The target is a GNAT family acetyltransferase from Paenibacillus.

Target sequence: MGRSSKLQRVVQLLSGHVLENITMLKMLEAYRDSIQCRLLERGEEWALTLCLPVSCSTYDRRSYPEAESIIMIAGSEQGLMDELLGGLPLGKPLIFKCQKEEYRKCIEAHFKVTFVRSFYTYSRLVPVPNMEISGDIEESGYNESLVSLWMNNGYDRQELLAMFQRGARSYTLYTAGEPVSTCLTYYNYDNVWEIGAVFTRDDQRGKGYARRVAAEAVNRLLERKLTPRYQVLDSNRASIKVAEALGLSRVVTLEHLYYDGNT

Starting binder sequence: SKKERLRALAQKLYEDLEKIWEEYKKPMKVYFKLMDGEEGKDPKLRKAIEEAYAPIEDAYDEAEQDYIRKMREIREKLKQQ

The two are predicted to dock like this:
Amino acid sequence: MGRSSKLQRVVQLLSGHVLENITMLKMLEAYRDSIQCRLLERGEEWALTLCLPVSCSTYDRRSYPEAESIIMIAGSEQGLMDELLGGLPLGKPLIFKCQKEEYRKCIEAHFKVTFVRSFYTYSRLVPVPNMEISGDIEESGYNESLVSLWMNNGYDRQELLAMFQRGARSYTLYTAGEPVSTCLTYYNYDNVWEIGAVFTRDDQRGKGYARRVAAEAVNRLLERKLTPRYQVLDSNRASIKVAEALGLSRVVTLEHLYYDGNT
Amino acid sequence: SKKERLRALAQKLYEDLEKIWEEYKKPMKVYFKLMDGEEGKDPKLRKAIEEAYAPIEDAYDEAEQDYIRKMREIREKLKQQ
Repeated sequence: MGRSSKLQRVVQLLSGHVLENITMLKMLEAYRDSIQCRLLERGEEWALTLCLPVSCSTYDRRSYPEAESIIMIAGSEQGLMDELLGGLPLGKPLIFKCQKEEYRKCIEAHFKVTFVRSFYTYSRLVPVPNMEISGDIEESGYNESLVSLWMNNGYDRQELLAMFQRGARSYTLYTAGEPVSTCLTYYNYDNVWEIGAVFTRDDQRGKGYARRVAAEAVNRLLERKLTPRYQVLDSNRASIKVAEALGLSRVVTLEHLYYDGNT
Repeated sequence: SKKERLRALAQKLYEDLEKIWEEYKKPMKVYFKLMDGEEGKDPKLRKAIEEAYAPIEDAYDEAEQDYIRKMREIREKLKQQ
């Protein structure tokens, strides 16, 4: 099977569960020319690995400067996953990203890994109950007056412009003509859109504003028949509280596991 | 030692496949550009492009499958040491 046909097949297999496999699907779309994909099929069983140089990803380059490659695995059958893991290089530092416990167990059987952190994916397929839907909340495209608020979540201007060129929207609560809380919705993959860049001005915290803007974002995505995704670092207690207050369900835990190259 | 020789062989096999991968990426960039462009919208041209690049894709796939098999054999030998 050639690489282009293999890439189509891998996307097909992973697309059976888009939210579960969202990180892999995003990587395949963003890094098509650089990502190494290996696929084994035996009857109806399958396994695959994705391998991408850490240098391709800004986050991973900063977070894991000593790792050479990002590795992800998925499969329907342990034996096939074991075969693919056995083909990974020994003695090179790797960062594994793992979305299921059975995949983690396979990785641990082959590599001495250390847990680093988890990212939770939250979602909801029914509207968030809200008494006030859009009275004070404005939906907008790119707005220069809001850039400083969005940048509080670590985005630079070029990233913001690119997100809005791909259809990102902002949801901003105004009080007395001043923006007090905002969030963004932006494309992830297929019909999945992320809610992120949630920010409330320091002097306006504790009033439920983050919950209100995020609820509006969730409901607007659902109205447009899009799937909302809210990704949260496991140590970000404030964002976890927002997800819980919105009644979002934790549908994926993505673990980052580090292999330092020692066998 | 035998363990050291097996590990050195594994490293060489990995490096050899990585060289093949780097050479494989070059024609595949052209392939993807064609498939993303106007040529890829025409079913006849799309099929012709797929057929023209199939030998390159098949050669890489064979090298990769051979690598996976050889690495499995080396790892089994290392477990017996």

All structures and binding outcomes described here are predictions, with no experimental measurements behind them.

## Trial 1: p.Tyr67Arg

With p.Tyr67Arg, in helix 2 of the binder, computed binding goes down relative to the starting design. Tyr67 lies against target Gly87 and hydrogen-bonds to its backbone, whereas arginine finds no lasting partner. Elsewhere, binder Glu57 loses its hydrogen bonds to target Ser4, although binder Glu18 gains a salt bridge to target Lys92. A flat ring probably suits the exposed backbone at a glycine better than a flexible, charged chain does. The starting design remains the running best.

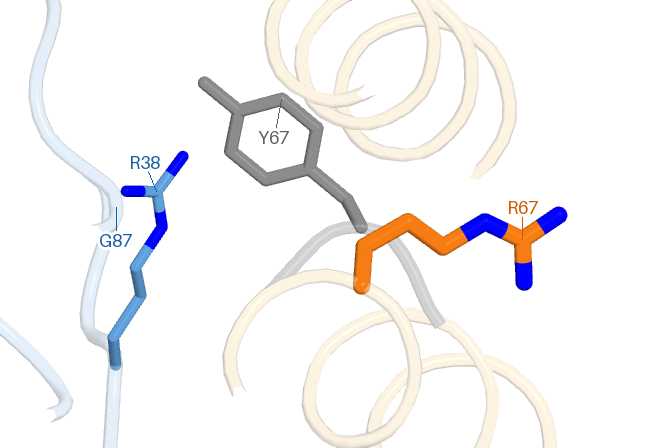
Replacement p.Tyr67Arg is shown with the old side chain in gray, the new one in orange, and target Arg38 and Gly87 in blue. Dashes in these pictures mark polar contacts in a single prediction; the description keeps to bonds found in a majority of the models.

## Trial 2: p.Phe32His/p.Tyr60Ile

Computed binding falls sharply with p.Phe32His/p.Tyr60Ile, which alters both helices. In the running best, Phe32 nestles against target Arg3, Leu7 and Arg32, while Tyr60 only grazes target Gln36. The variant cannot be placed reliably on the target, so its contacts are unknown. Polar histidine may be a poor match for leucine and the aliphatic stems of the arginines, but removing the Tyr60 ring could also be responsible. Neither replacement is kept.

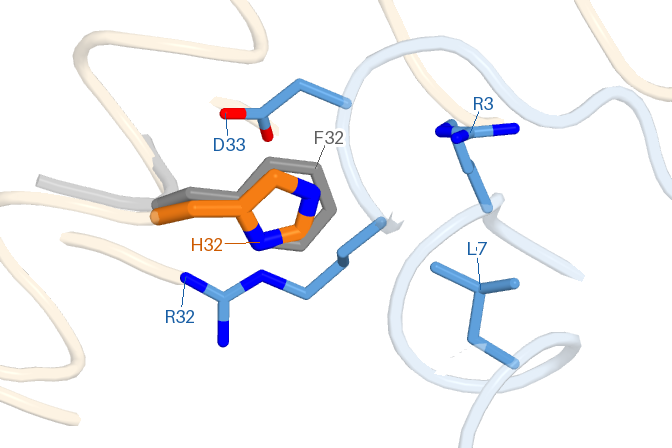
Replacement p.Phe32His is shown with target Arg3, Leu7, Arg32 and Asp33.

## Trial 3: p.Trp21Thr/p.Arg72Asn

The pair p.Trp21Thr/p.Arg72Asn raises computed binding. In helix 1, threonine gives up the packing that Trp21 makes with target Arg3, Ile35 and Gln36. In helix 2, the salt bridge from Arg72 to target Glu83 gives way to a hydrogen bond from Asn72 to the Glu83 backbone, with packing against Glu83 and Gly86. Binder Ala10 also meets target Leu90. The short amide may let the binder sit closer to this target helix, although the trial cannot separate the two replacements. Both enter the running best.

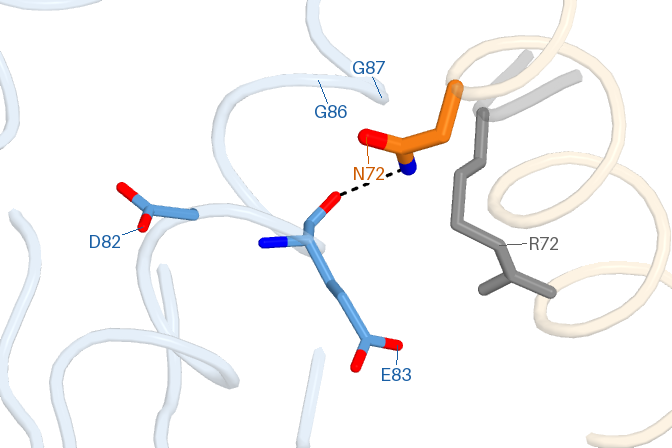
Replacement p.Arg72Asn is shown with target Asp82, Glu83, Gly86 and Gly87.

## Trial 4: p.Glu50Gln/p.Gln65Arg

In helix 2, p.Glu50Gln/p.Gln65Arg leaves computed binding about the same. Position 50 exchanges a hydrogen bond to target Gln8 for packing and a backbone hydrogen bond at target Arg3. Arg65 rests on target Leu40 as Gln65 does, presumably through the methylene groups that both carry. Binder Tyr67 adds contact with target Arg38, without evident benefit. The running best is unchanged.

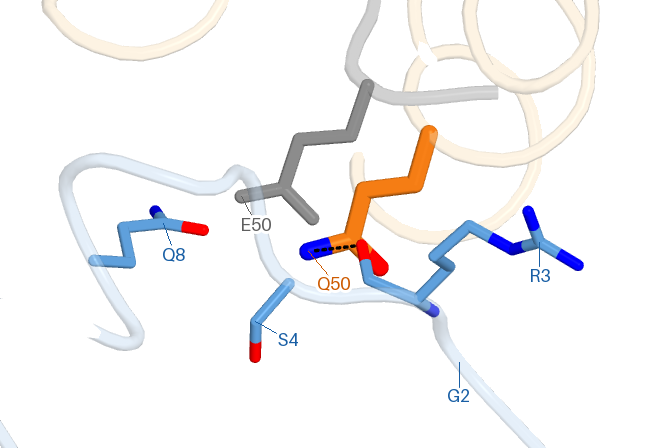
Replacement p.Glu50Gln is shown with target Gly2, Arg3, Ser4 and Gln8.

## Trial 5: p.Glu50Gln/p.Tyr53Phe

Computed binding holds steady with p.Glu50Gln/p.Tyr53Phe, also in helix 2. Here Gln50 retains the hydrogen bond to target Gln8, suggesting that this contact needs no negative charge. Neither tyrosine nor phenylalanine at position 53 engages the target consistently, so the missing hydroxyl has no partner there to lose. Binder Ala54 gains packing against target Arg3. The pair is not carried forward.

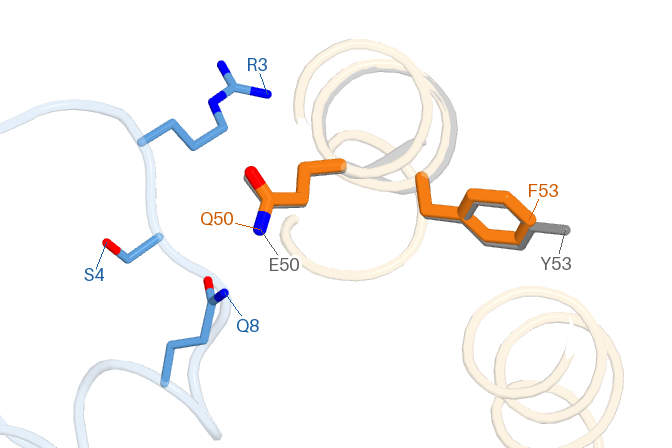
Replacements p.Glu50Gln/p.Tyr53Phe are shown with target Arg3, Ser4 and Gln8.

## Trial 6: p.Glu50Tyr

The replacement p.Glu50Tyr makes no appreciable difference to computed binding. In place of the glutamate's hydrogen bond to target Gln8, tyrosine lies along target Arg3, Ser4 and Ser5, hydrogen-bonding to Arg3 and the Ser4 backbone. This N-terminal stretch may be too flexible to reward the extra contact. The running best keeps Glu50.

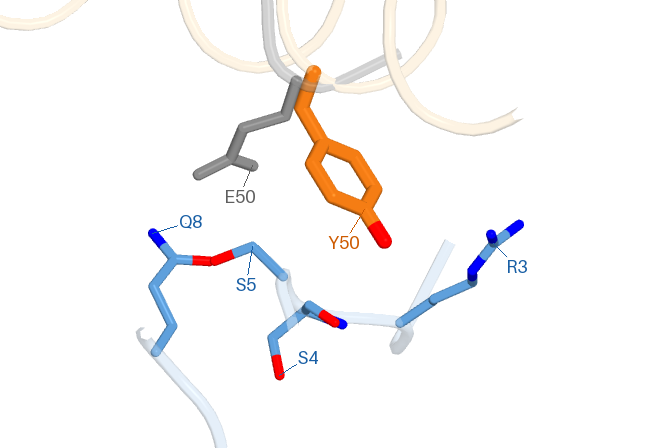
Replacement p.Glu50Tyr is shown with target Arg3, Ser4, Ser5 and Gln8.

## Trial 7: p.Thr21Phe

With p.Thr21Phe, in helix 1, computed binding goes up. Threonine has no stable contact, whereas phenylalanine reaches Gln36 on a target strand. Other contacts appear as well: binder Tyr60 hydrogen-bonds to the same Gln36, and binder Lys29 and Tyr31 settle against target Asp33 and Ser5, respectively. The ring plausibly fills space that threonine leaves open and offers a flat face to the glutamine. Phe21 joins the running best.

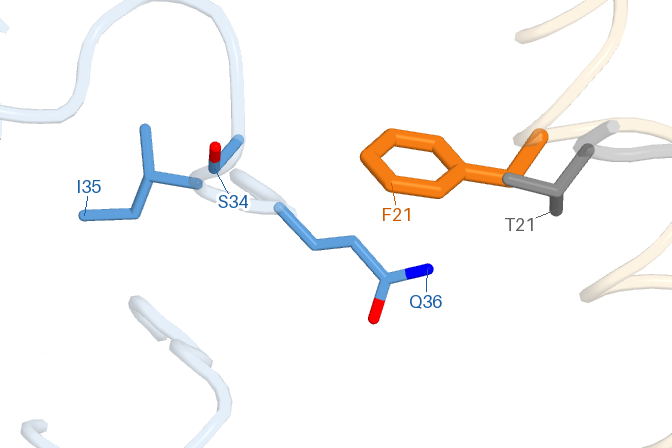
Replacement p.Thr21Phe is shown with target Ser34, Ile35 and Gln36.

## Trial 8: p.Glu51Asp

Shortening a helix 2 acid through p.Glu51Asp leaves computed binding level. Glu51 has no regular partner on the target, and aspartate merely brushes target Gly2. A change that preserves charge at the edge of the interface probably has little to disturb. It is not retained.

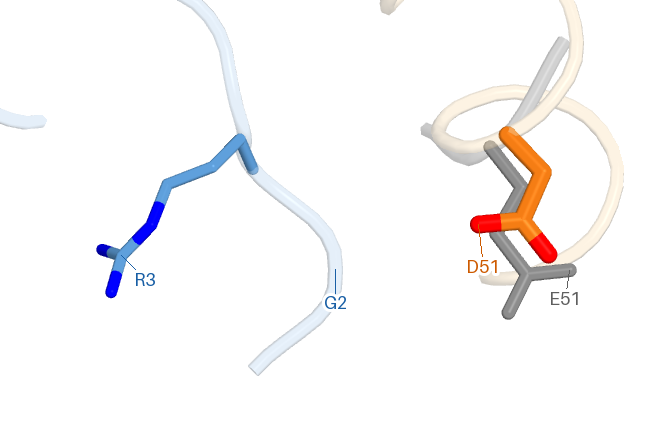
Replacement p.Glu51Asp is shown with target Gly2 and Arg3.

## Trial 9: p.Gln11Asp

Computed binding is essentially unchanged by p.Gln11Asp, in helix 1. Gln11 makes glancing contact with target Lys92, but aspartate forms no salt bridge to it, perhaps because it is too short. The packing of binder Glu50 against target Arg3, present in the running best, also disappears at no apparent cost. Gln11 stays.

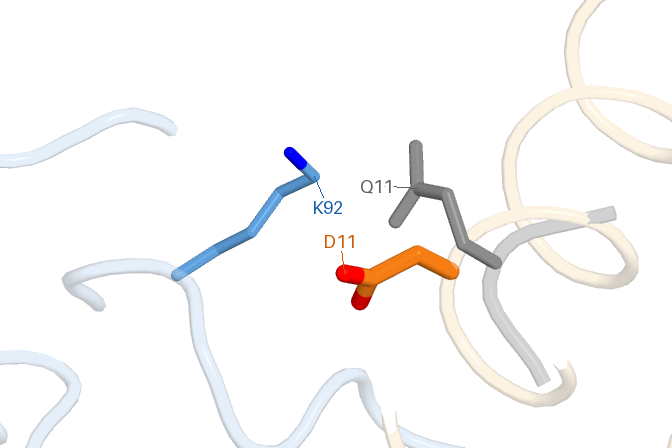
Replacement p.Gln11Asp is shown with target Lys92.

## Trial 10: p.Asn72Arg

The reversion p.Asn72Arg sends computed binding steeply down. Arginine restores the salt bridge to target Glu83 but loses the asparagine's backbone hydrogen bond and its packing against Glu83 and Gly86. It also brings a positive charge close to target Arg42. Farther away, binder Ala10, Tyr31 and Glu50 lose their packing with target Leu90, Ser5 and Arg3, respectively. Repulsion and added bulk may together unseat the binder. This trial isolates position 72 and suggests that asparagine drives the gain in trial 3. The running best keeps Asn72.

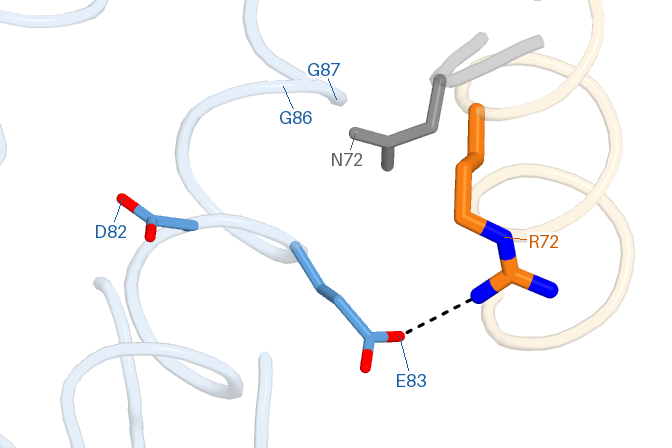
Replacement p.Asn72Arg is shown with target Asp82, Glu83, Gly86 and Gly87.

## Trial 11: p.Leu17Met/p.Lys19Ala

After p.Leu17Met/p.Lys19Ala, both in helix 1, computed binding stays about where it was. Leucine and methionine, hydrophobic residues of similar size, each only skim target Arg38, and position 19 makes no persistent contact in either form. The hydrogen bond from binder Tyr60 to target Gln36 is lost, suggesting that it is dispensable. Neither replacement is adopted.

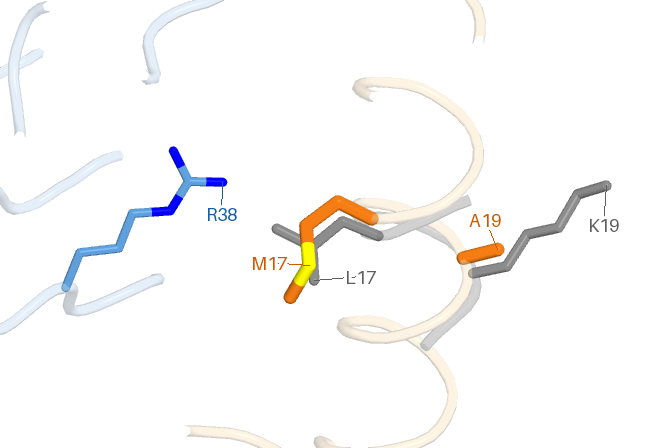
Replacements p.Leu17Met/p.Lys19Ala are shown with target Arg38.

## Trial 12: p.Arg7Glu

Reversing a charge early in helix 1 with p.Arg7Glu has no clear effect on computed binding. Both side chains make only marginal contact with target Leu90, a nonpolar loop residue that would be expected to favor neither charge. The running best retains Arg7.

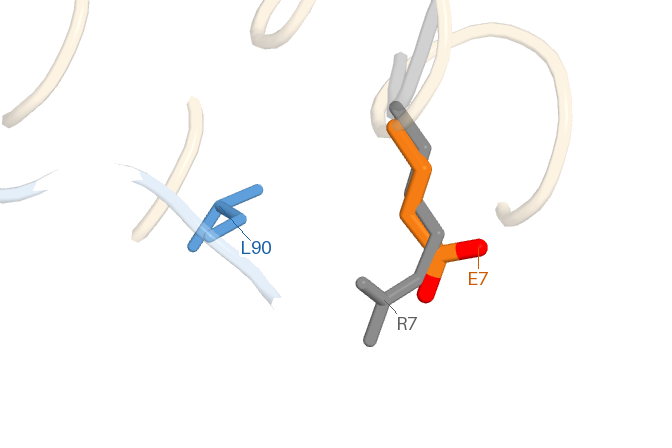
Replacement p.Arg7Glu is shown with target Leu90.

## Trial 13: p.Lys33Asp

Computed binding remains comparable with p.Lys33Asp, in helix 1. Lys33 has no settled contact, while aspartate forms a salt bridge to target Arg32. However, binder Lys29 now lies near that same arginine, and their repulsion may cancel the new attraction. The replacement is not kept.

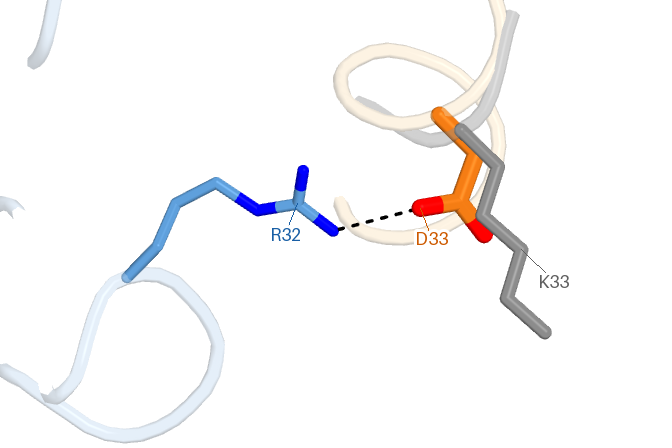
Replacement p.Lys33Asp is shown with target Arg32.

## Trial 14: p.Gln11Asp/p.Lys19Ala

The combination p.Gln11Asp/p.Lys19Ala gives much the same computed binding as the running best. Position 11 trades a faint contact with target Lys92 for one with target Leu90, and position 19 again has no partner. In agreement with trials 9 and 11, both helix 1 positions appear peripheral. The running best stands.

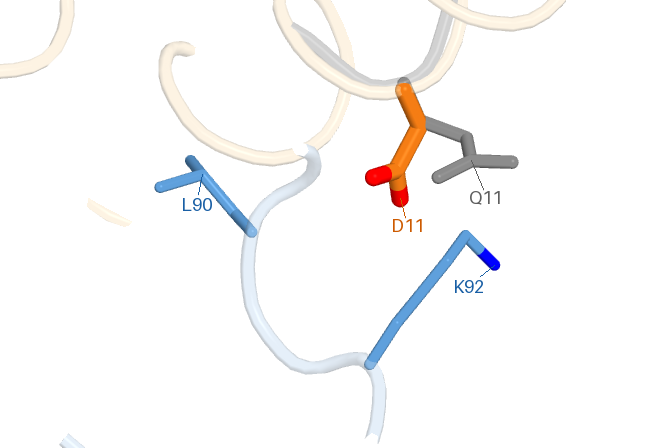
Replacement p.Gln11Asp is shown with target Leu90 and Lys92.

## Trial 15: p.Leu17Phe/p.Glu51Leu

With p.Leu17Phe/p.Glu51Leu, one replacement in each helix, computed binding is effectively flat. Despite its larger size, Phe17 only grazes target Gln36 and Arg38, while Leu51 gains nonpolar contact with target Met1. Target Arg38 switches its salt bridge from binder Glu64 to Glu18, and binder Tyr60 loses its hydrogen bond to target Gln36. These gains and losses may balance. The pair is set aside.

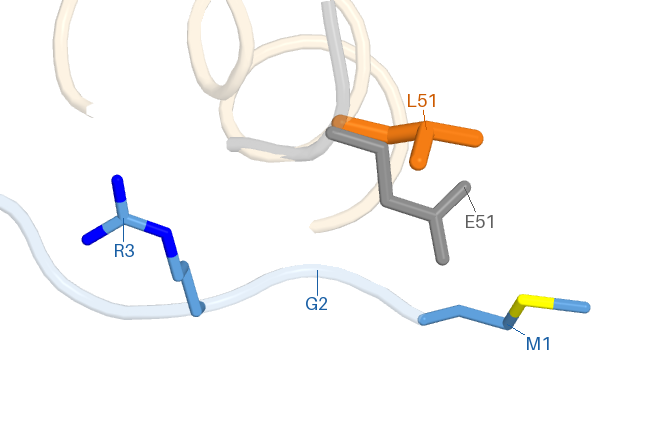
Replacement p.Glu51Leu is shown with target Met1, Gly2 and Arg3.

## Trial 16: p.Asp36Glu/p.Tyr60Thr

Computed binding goes down with p.Asp36Glu/p.Tyr60Thr. In helix 1, Glu36 preserves the salt bridge to target Arg32, whereas in helix 2, Thr60 loses contact with target Gln36. Packing also lapses between binder Phe32 and target Arg32, binder Tyr14 and target Lys92, and binder Glu50 and target Arg3. Trials 11 and 15 tolerate loss of the Tyr60 hydrogen bond, so that alone is an unlikely explanation. The missing ring, threonine's lower helix propensity or the longer acid could each contribute. Neither replacement is carried forward.

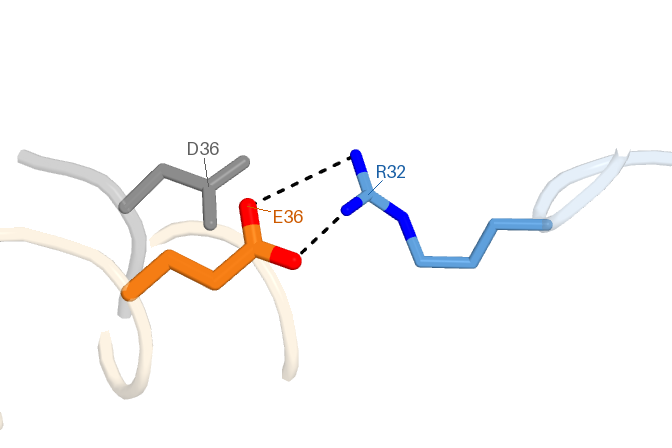
Replacement p.Asp36Glu is shown with target Arg32.

## Final design and target preferences

The best design overall comes from trial 7 and carries p.Trp21Phe/p.Arg72Asn relative to the start. Its computed binding is far above that of the starting design, and its interface is predicted with confidence.

Final binder sequence: SKKERLRALAQKLYEDLEKIFEEYKKPMKVYFKLMDGEEGKDPKLRKAIEEAYAPIEDAYDEAEQDYIRKMNEIREKLKQQ

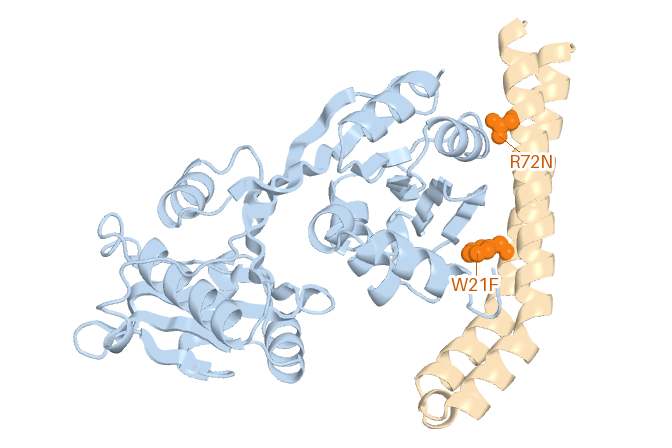
The whole final complex is shown with the target in pale blue, the binder in pale orange, and side chains that differ from the start as orange spheres.

The predictions favor a binder that hydrogen-bonds to the target backbone between Glu83 and Leu88, here through Tyr67, Asn72 and Arg75. Short, neutral asparagine is strongly preferred to arginine at position 72, even at the expense of a salt bridge, and tyrosine is preferred to arginine at position 67. At position 21, a phenylalanine ring against target Gln36 fares better than threonine, although it is never compared with tryptophan in isolation.

The modelled interface also uses aromatic packing, with binder Tyr14 on target Pro89 and Lys92 and binder Phe32 on target Leu7 and Arg32. Binder acids meet the target's basic residues: Asp36 pairs with Arg32, Asp61 with Lys6, and Glu64 with Lys6 and Arg38. None of these binder positions is tested alone. The replacements tried at positions 7, 11, 17, 19, 33, 50, 51, 53 and 65 make little difference, even when they add contacts. Overall, the predictions favor keeping the rings at positions 21 and 67, avoiding arginine at 67 and 72, and, on the weaker evidence of paired replacements, preserving Phe32 and Tyr60.